# Changing a minibinder against YjaB, one residue at a time

The target was YjaB, a putative N-acetyltransferase from Halomonadaceae.

Target sequence: MIRPAAKEDMPHLVDIWLRASQLAHDFIPAEFWQRRAHDMATRYLPGAETHVLELGGSIIGFAALNGDHLEALFIDPDFQRFGHGTHLMAHAMTCRERITLCVYSRNVRAVSFYRRLGFQSVEDRLEPLSGESETLMAWCRQPNVE

The binder was a 73-residue miniprotein with three helices.

Starting sequence: SRIVEELRSALARFIESGGESEAAERSLARAFDAALARFNELKAKGGRSPAEEREFRELQSAMGRVVRVLLRQ

Backbone model:
Amino acid sequence: MIRPAAKEDMPHLVDIWLRASQLAHDFIPAEFWQRRAHDMATRYLPGAETHVLELGGSIIGFAALNGDHLEALFIDPDFQRFGHGTHLMAHAMTCRERITLCVYSRNVRAVSFYRRLGFQSVEDRLEPLSGESETLMAWCRQPNVE
Amino acid sequence: SRIVEELRSALARFIESGGESEAAERSLARAFDAALARFNELKAKGGRSPAEEREFRELQSAMGRVVRVLLRQ
């Protein structure tokens, strides 16, 4: 079930974010994520339009948007490789005519995932805080051809 | 909007510090709180003027940039 996030969800979403980010981004010190967890839960994430994937009363992933930009897509590491990321993205795509996102260029798994969903790379640039290369990607809804 | 410009400036200073300045991070948090309060005020309105609609979109964009810098994917 996909539903809007509630305020009480934020600690669970941040826990998923922490665990997924530490696994995906070993080039960033774990302290970076941990130091900001409280503010992320109480300040930064609540302002976003966040969609939660829930199975059997357990939150297993979320997608956070601001306007047409996807700020985050995270799946609980214990539930990855079951198509849940695709499910959340399909939901976000029903809500938008276009979506943009940024993803670290070295995260080839994520780049490949978004490309399979129809996102195209637009440009590479430096992510301003880490200095790592990031790729801006975009998807636009295609008109029906039939 | 003054709130949007203050948020943009606070984020720029935080980035300039490499994320290492506690003072810059506190200023960013305060600027974000102000932006969020104004964003929610505009969101709750039944009809926004053209100027208010521009401010609403600018707040959304500026707050989104902060989240983008901090969440990272």
């Amino acid at each position: 079930m996909i539903r809007p996030a509630a305020k009480e969800d934020m600690p669970h979403l941040v826990d998923i974010w922490l665990r997924a980010s530490q696994l995906a981004h070993d080039f960033i010190p774990a302290e970076f994520w941990q130091r900001r967890a409280h503010d992320m839960a109480t300040r930064y994430l609540p302002g976003a339009e966040t969609h939660v994937l829930e199975l059997g009363g357990s939150i297993i992933g979320f997608a956070a948007l601001n306007g047409d930009h996807l700020e985050a897509l995270f799946i609980d590491p214990d539930f990855q490789r079951f198509g849940h990321g695709t499910h959340l993205m399909a939901h976000a795509m029903t809500c938008r005519e276009r979506i943009t996102l940024c993803v670290y260029s070295r995260n080839v798994r994520a780049v490949s995932f978004y490309r399979r969903l129809g996102f195209q790379s637009v440009e590479d640039r430096l992510e301003p805080l880490s200095g790592e290369s990031e790729t801006l990607m975009a998807w636009c809804r295609q008109p029906n051809v039939e | 909007s003054r709130i949007v410009e203050e948020l943009r400036s606070a984020l720029a200073r935080f980035i300039e510090s490499g994320g290492e300045s506690e003072a810059a991070e506190r200023s960013l948090a305060r600027a974000f709180d102000a932006a969020l309060a104004r964003f929610n005020e505009l969101k709750a309105k039944g009809g926004r003027s053209p100027a208010e609609e521009r401010e609403f979109r600018e707040l959304q964009s500026a707050m989104g940039r902060v989240v983008r810098v901090l969440l990272r994917q």

The site on the target combined helices, strands and loops. Its helices presented the basic residues R35, R36 and R43 alongside the more hydrophobic W17, M40 and Y44. Its strands supplied H69, E71, A72, Y104 and E127, and a loop added P128 and L129. The starting binder met this surface with all three helices, the loop after helix 1 and its last two residues. Every structure and outcome described here was computed, not measured.

Each step made one change to the working design, meaning the best design up to that point.

Step 1. S61→R put a long, positive side chain on binder helix 3, where the serine had made no steady contact with the target. With it introduced, the predicted affinity held steady. The arginine found no lasting partner either, which probably explains the indifference, although binder R72 traded packing on target F32 and L129 for a salt bridge to E134. The starting sequence remained the working design.

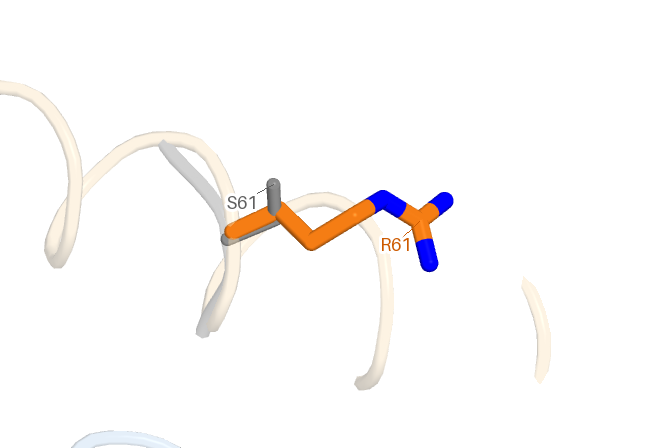
S61→R, with the old side chain gray and the new one orange; target residues, blue in these close-ups, are too distant to appear here. These views use one predicted model apiece and draw its polar contacts as dashes; the text goes by what most predictions agree on, which may be fewer bonds.

Step 2. L71→K replaced a helix 3 leucine that nestled among target W17, M40, E71 and A72 and hydrogen-bonded to W17 through its backbone. With this change, the modelled association seemed to deteriorate. The binder took a different pose, with the lysine against target H69 and C102 and paired with E134. A charge was probably unwelcome in the leucine's largely hydrophobic pocket. L71 stayed.

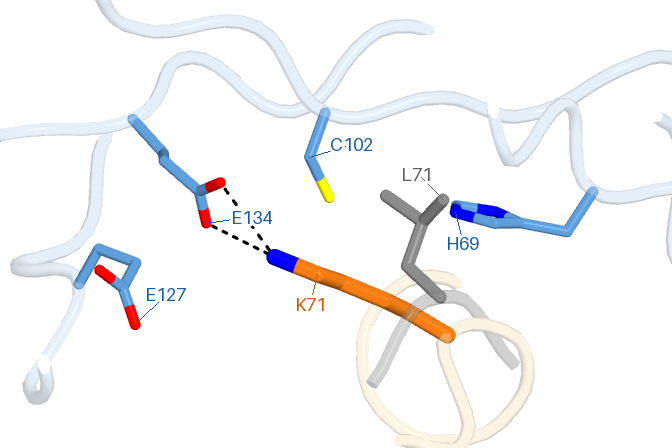
L71→K near target H69, C102, E127 and E134, with the old binder laid onto the new pose.

Step 3. E25→A removed a helix 2 carboxylate that formed a salt bridge with target R36 but also lay near the like charge of target D39. The bottom line was much poorer predicted binding. The binder could not be placed with confidence, so there were no new contacts to interpret. Losing the attraction to R36 plausibly outweighed any relief from D39. The change was dropped.

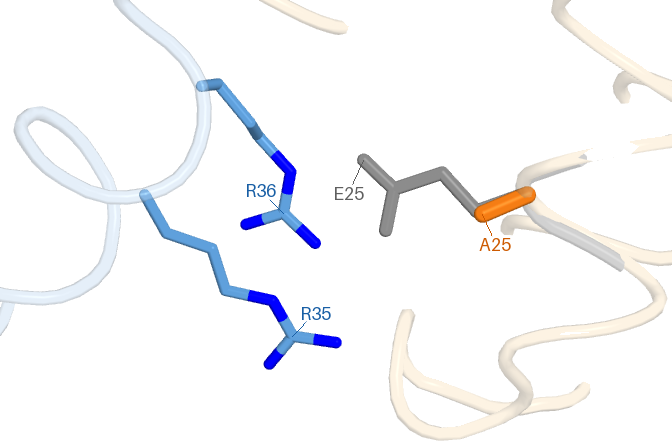
E25→A near target R35 and R36, with the variant laid onto the earlier design's pose.

Step 4. E25→D shortened the same glutamate, next to target R36 and D39, by one carbon. The effect on predicted binding was favorable. Aspartate kept the R36 salt bridge and no longer sat close to D39, suggesting that it preserved the attraction with less repulsion. Elsewhere, binder F14 reached R36, and the backbones of binder A29 and Q60 bonded to target Y44 and N66, while binder Q73 lost its backbone bond to Y104. D25 entered the working design.

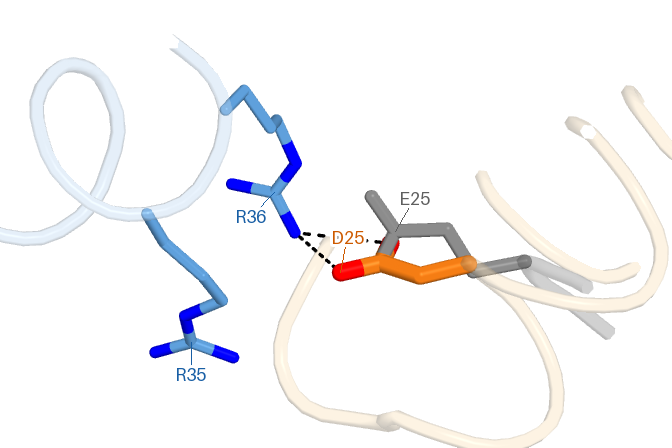
E25→D beside target R35 and R36.

Step 5. E20→Q neutralized a residue in the loop after binder helix 1 that had formed a salt bridge with target R35. With the amide introduced, the computed affinity fell. Glutamine only brushed R35 and R36, and contacts shifted at the binder's C-terminal end, where L71 lost its hydrogen bond to target W17. Since the two side chains are nearly the same size, the missing charge was the likely cause. E20 was retained.

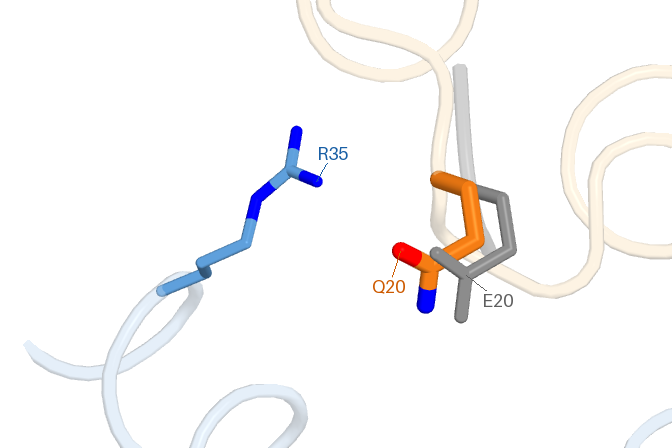
E20→Q beside target R35.

Step 6. R72→L altered the binder's tail, where arginine lay against target I28, F32, W33, Y104 and L129, hydrogen-bonded to Y104 and paired with E127. With leucine there, the modelled association seemed to weaken. The new residue kept a backbone bond to target H25 and touched F32, Y104, E127 and L129, but made neither polar side-chain interaction. Arginine apparently suited this spot by offering both a greasy stem and a charged tip, and it stayed.

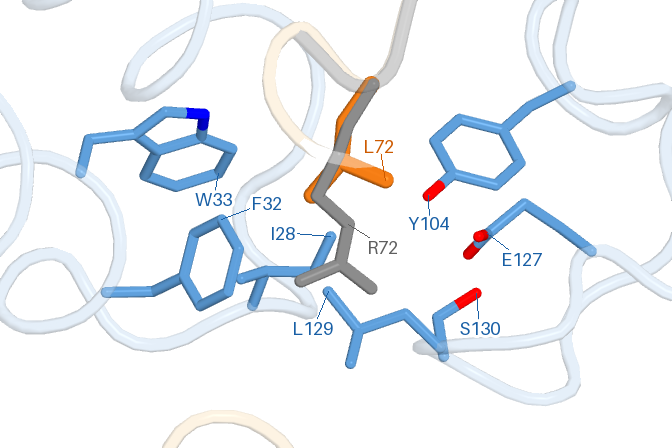
R72→L among target I28, F32, W33, Y104, E127 and L129.

Step 7. A29→Q enlarged a helix 2 alanine that rested on target R43 and hydrogen-bonded to Y44 through its backbone. The upshot was poorer predicted binding. Glutamine still touched R43 and added a hydrogen bond to target D39, but the Y44 bond vanished, as did the one from binder Q60 to target N66. A small residue probably let the helix sit closer. The working design kept A29.

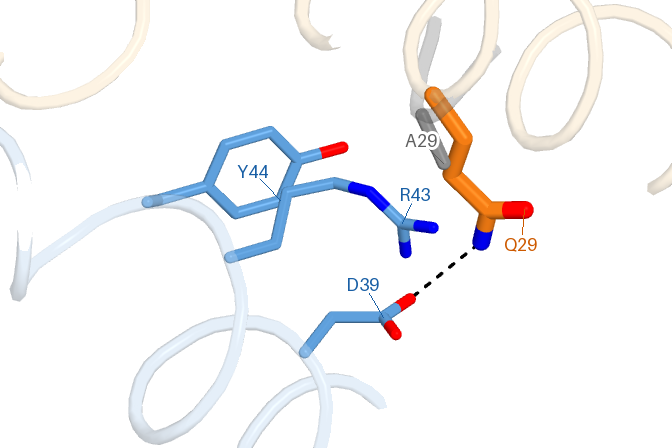
A29→Q with target D39, R43 and Y44.

Step 8. V67→L lengthened a helix 3 side chain whose only target contact in the working design was Y44. The effect on computed binding was beneficial. Leucine reached both Y44 and target E71, and binder L36 came to rest on target G47. The extra carbon probably filled the space between the proteins more completely. L67 was carried forward alongside D25.

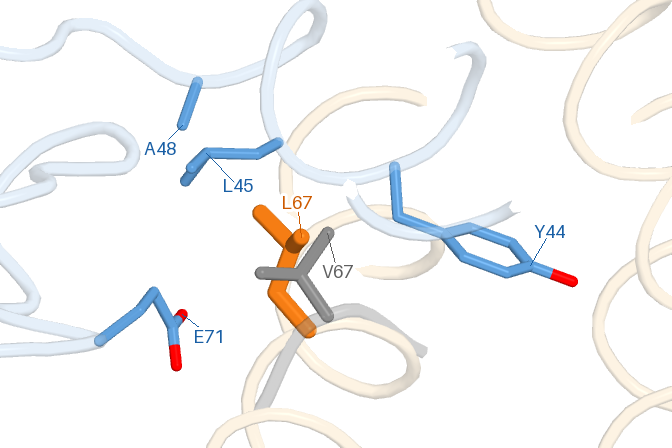
V67→L with target Y44, L45, A48 and E71.

Step 9. R72→L was tried again, now with L67 present; the arginine still had the same packing and its polar links to target Y104 and E127. With leucine introduced, the predicted affinity fell. It touched target F32, W33, Y104 and E127, but the salt bridge and side-chain hydrogen bond were again missing. Seeing this in two backgrounds strengthened the inference that packing alone could not replace them. R72 remained.

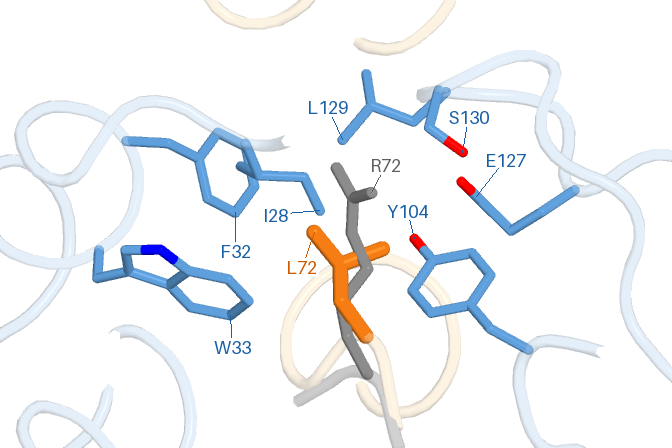
R72→L in the L67 background, among target I28, F32, W33, Y104, E127 and L129.

Step 10. D25→P exchanged the helix 2 aspartate paired with target R36 for proline. With this change, the modelled association seemed to deteriorate sharply. Proline merely grazed target Y44, and the losses extended to binder F14's contact with L129 and binder G19's backbone bond to R35. Like alanine earlier, it removed the negative charge, the likeliest shared cause. Lacking a backbone NH, it may also have disturbed the helix. D25 stayed.

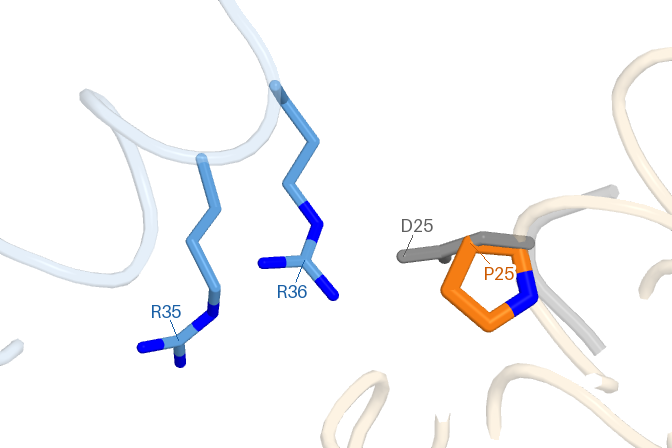
D25→P beside target R35 and R36.

Step 11. L36→N put a polar residue on binder helix 2, where leucine had leaned on target G47. The bottom line was that predicted binding was essentially unaffected. Asparagine made no lasting target contact, while binder F14 and D33 gained packing on target F32 and R43, respectively. Either the G47 contact was worth little or those gains offset it. The change was not adopted.

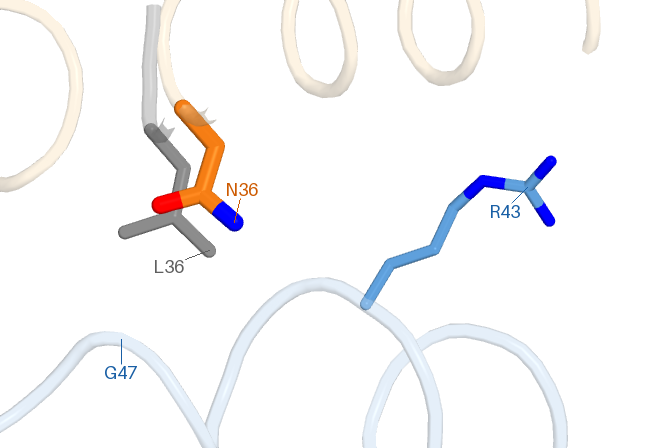
L36→N near target R43 and G47.

Step 12. L71→F placed an aromatic ring where the binder's leucine met target W17, M40, E71 and A72. The effect on predicted binding was neutral. Phenylalanine kept all those contacts and also reached target L45, F62 and F74. The pocket seemed to have room for a larger hydrophobic group, but touching more residues brought no clear advantage. The working design kept leucine.

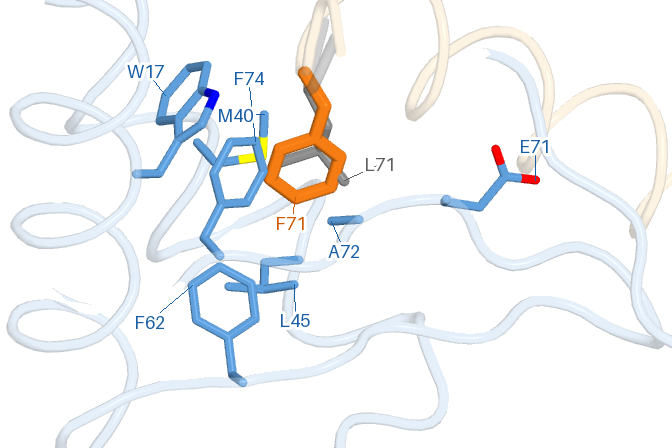
L71→F among target W17, M40, L45, F62, E71, A72 and F74.

Step 13. L28→S swapped a helix 2 leucine lying against target Y44 for a small polar residue. With serine introduced, the computed affinity fell steeply. It scarcely reached Y44, binder A29 lost its backbone bond to that tyrosine, and binder L36 left target G47. L28 belonged to a binder cluster around Y44, with F32, V66, L67 and L70, so shrinking it probably left a gap and loosened helix 2. L28 was retained.

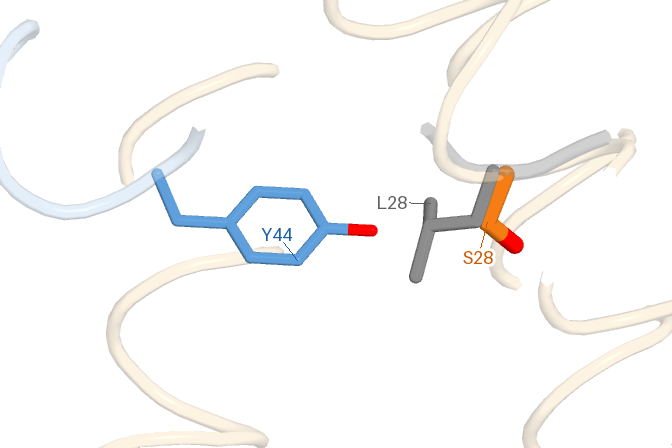
L28→S beside target Y44.

Step 14. L71→V shortened the binder residue lodged among target W17, M40, E71 and A72. With valine, the modelled association seemed to hold. It kept the backbone bond to W17 and touched target A72 and F74, while binder L67 picked up contact with M40. Taken with the phenylalanine and lysine results, this suggested that hydrophobic character mattered more here than exact size. Leucine again stayed.

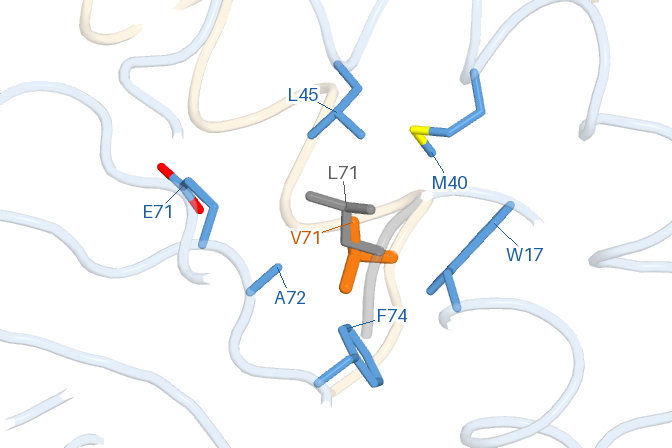
L71→V among target W17, M40, L45, E71, A72 and F74.

Step 15. Q73→M changed the binder's last residue, which touched target A72 and hydrogen-bonded to target Y114 and the backbones of target L70 and Y104. On balance, predicted binding was about the same. Methionine gave up those bonds and lay against target L70, E71, A72, L73 and L101. Its new packing may have roughly repaid the polar losses. Q73 remained in the working design.

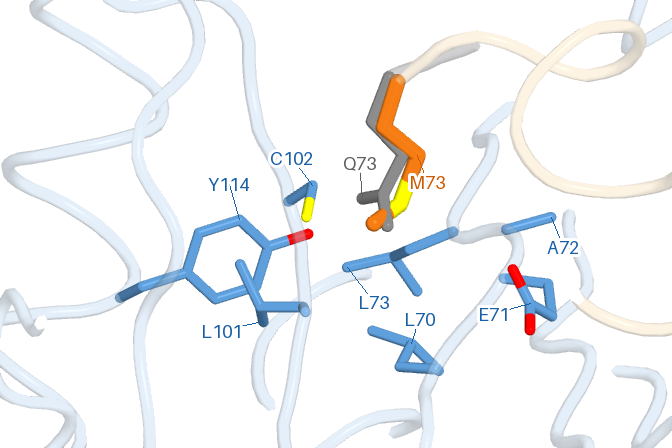
Q73→M with target L70, E71, A72, L73, L101, C102 and Y114.

Step 16. M63→K put a charged group on binder helix 3, where methionine had no consistent target partner. The effect on predicted binding was favorable. Lysine hydrogen-bonded to the backbone of target G47 and to N66, and binder D33 gained packing on target R43. Its terminal amine can donate hydrogen bonds, unlike methionine's side chain, and probably turned an idle position into a link between two parts of the site. K63 joined D25 and L67.

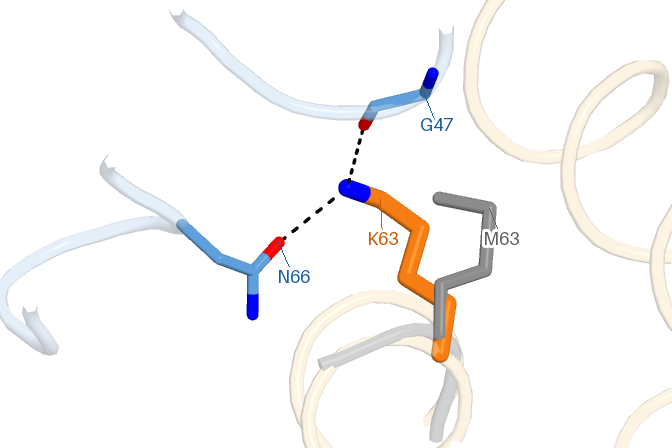
M63→K with target G47 and N66.

Step 17. I15→F enlarged a helix 1 isoleucine that sat on target P128. With the ring introduced, the expected affinity fell. Phenylalanine touched both P128 and L129, but binder V69 lost its own contact with L129. The bulkier group may have displaced a useful neighbor, a cost that new packing of binder F14 on target F32 apparently did not cover. I15 stayed.

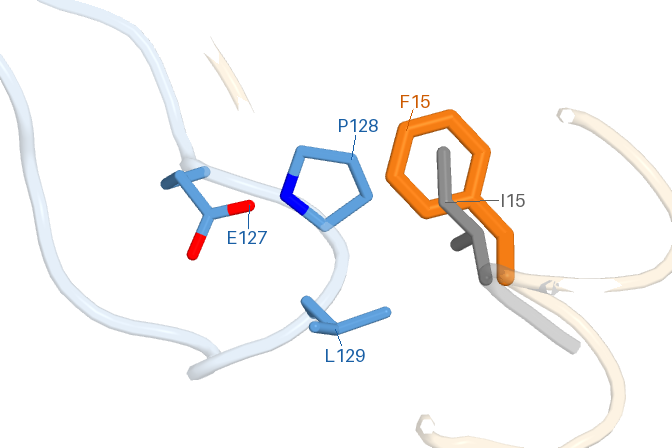
I15→F beside target E127, P128 and L129.

Step 18. Q73→I replaced the binder's terminal glutamine, which now hydrogen-bonded to target Y114 and the backbones of target L70, L73 and Y104. With isoleucine, the modelled association seemed to deteriorate. It made none of these bonds and touched only target L70, E71 and A72. Methionine had also shed the hydrogen bonds, without evident cost, so the shorter, branched isoleucine may have packed too poorly to compensate, although the two were tried in different backgrounds. Q73 was kept.

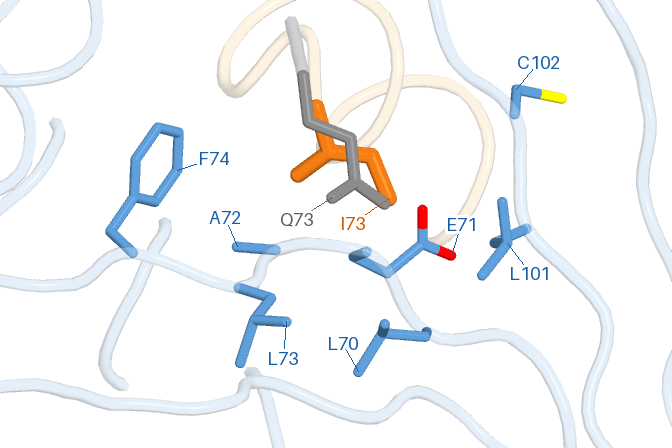
Q73→I with target L70, E71, A72, L73, F74, L101 and C102.

The best design overall carried E25→D, V67→L and M63→K. It was predicted to bind far better than the starting design, and its interface was modelled with confidence.

Final sequence: SRIVEELRSALARFIESGGESEAADRSLARAFDAALARFNELKAKGGRSPAEEREFRELQSAKGRVLRVLLRQ

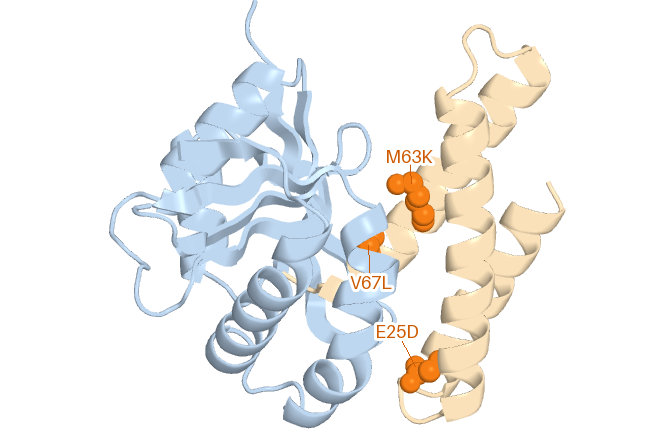
The whole final complex, with the target pale blue, the binder pale orange and the side chains that differ from the start as orange spheres.

Against this target, the predictions favored a hydrophobic center with well-placed polar groups around it. Binder L28, F32, V66, L67 and L70 surrounded target Y44, with leucine preferred over serine at 28 and over valine at 67, and a small alanine preferred next door at 29. Binder position 71 called for a hydrophobic side chain in the pocket by target W17, where leucine, valine and phenylalanine served about equally.

Around that center, the predictions favored acids at binder positions 20 and 25, facing target R35 and R36, with aspartate the best residue tried at 25. They also favored lysine at 63, reaching target G47 and N66, and arginine at 72, engaging target Y104 and E127. Position 73 accepted either hydrogen-bonding glutamine or flexible methionine, and the changes tried at 36 and 61 made little difference. Other binder contacts, including F14, F32 and R68, were never varied, so their importance remained untested.

The predictions weighed most heavily against removing the acid at binder position 25 or putting serine at 28. They also disfavored lysine at 71, neutralizing 20 or 72, the bulkier residues tried at 15 and 29, and isoleucine at 73. Added contact alone was no guarantee of better predicted binding, so each new interaction had to be weighed against those it displaced.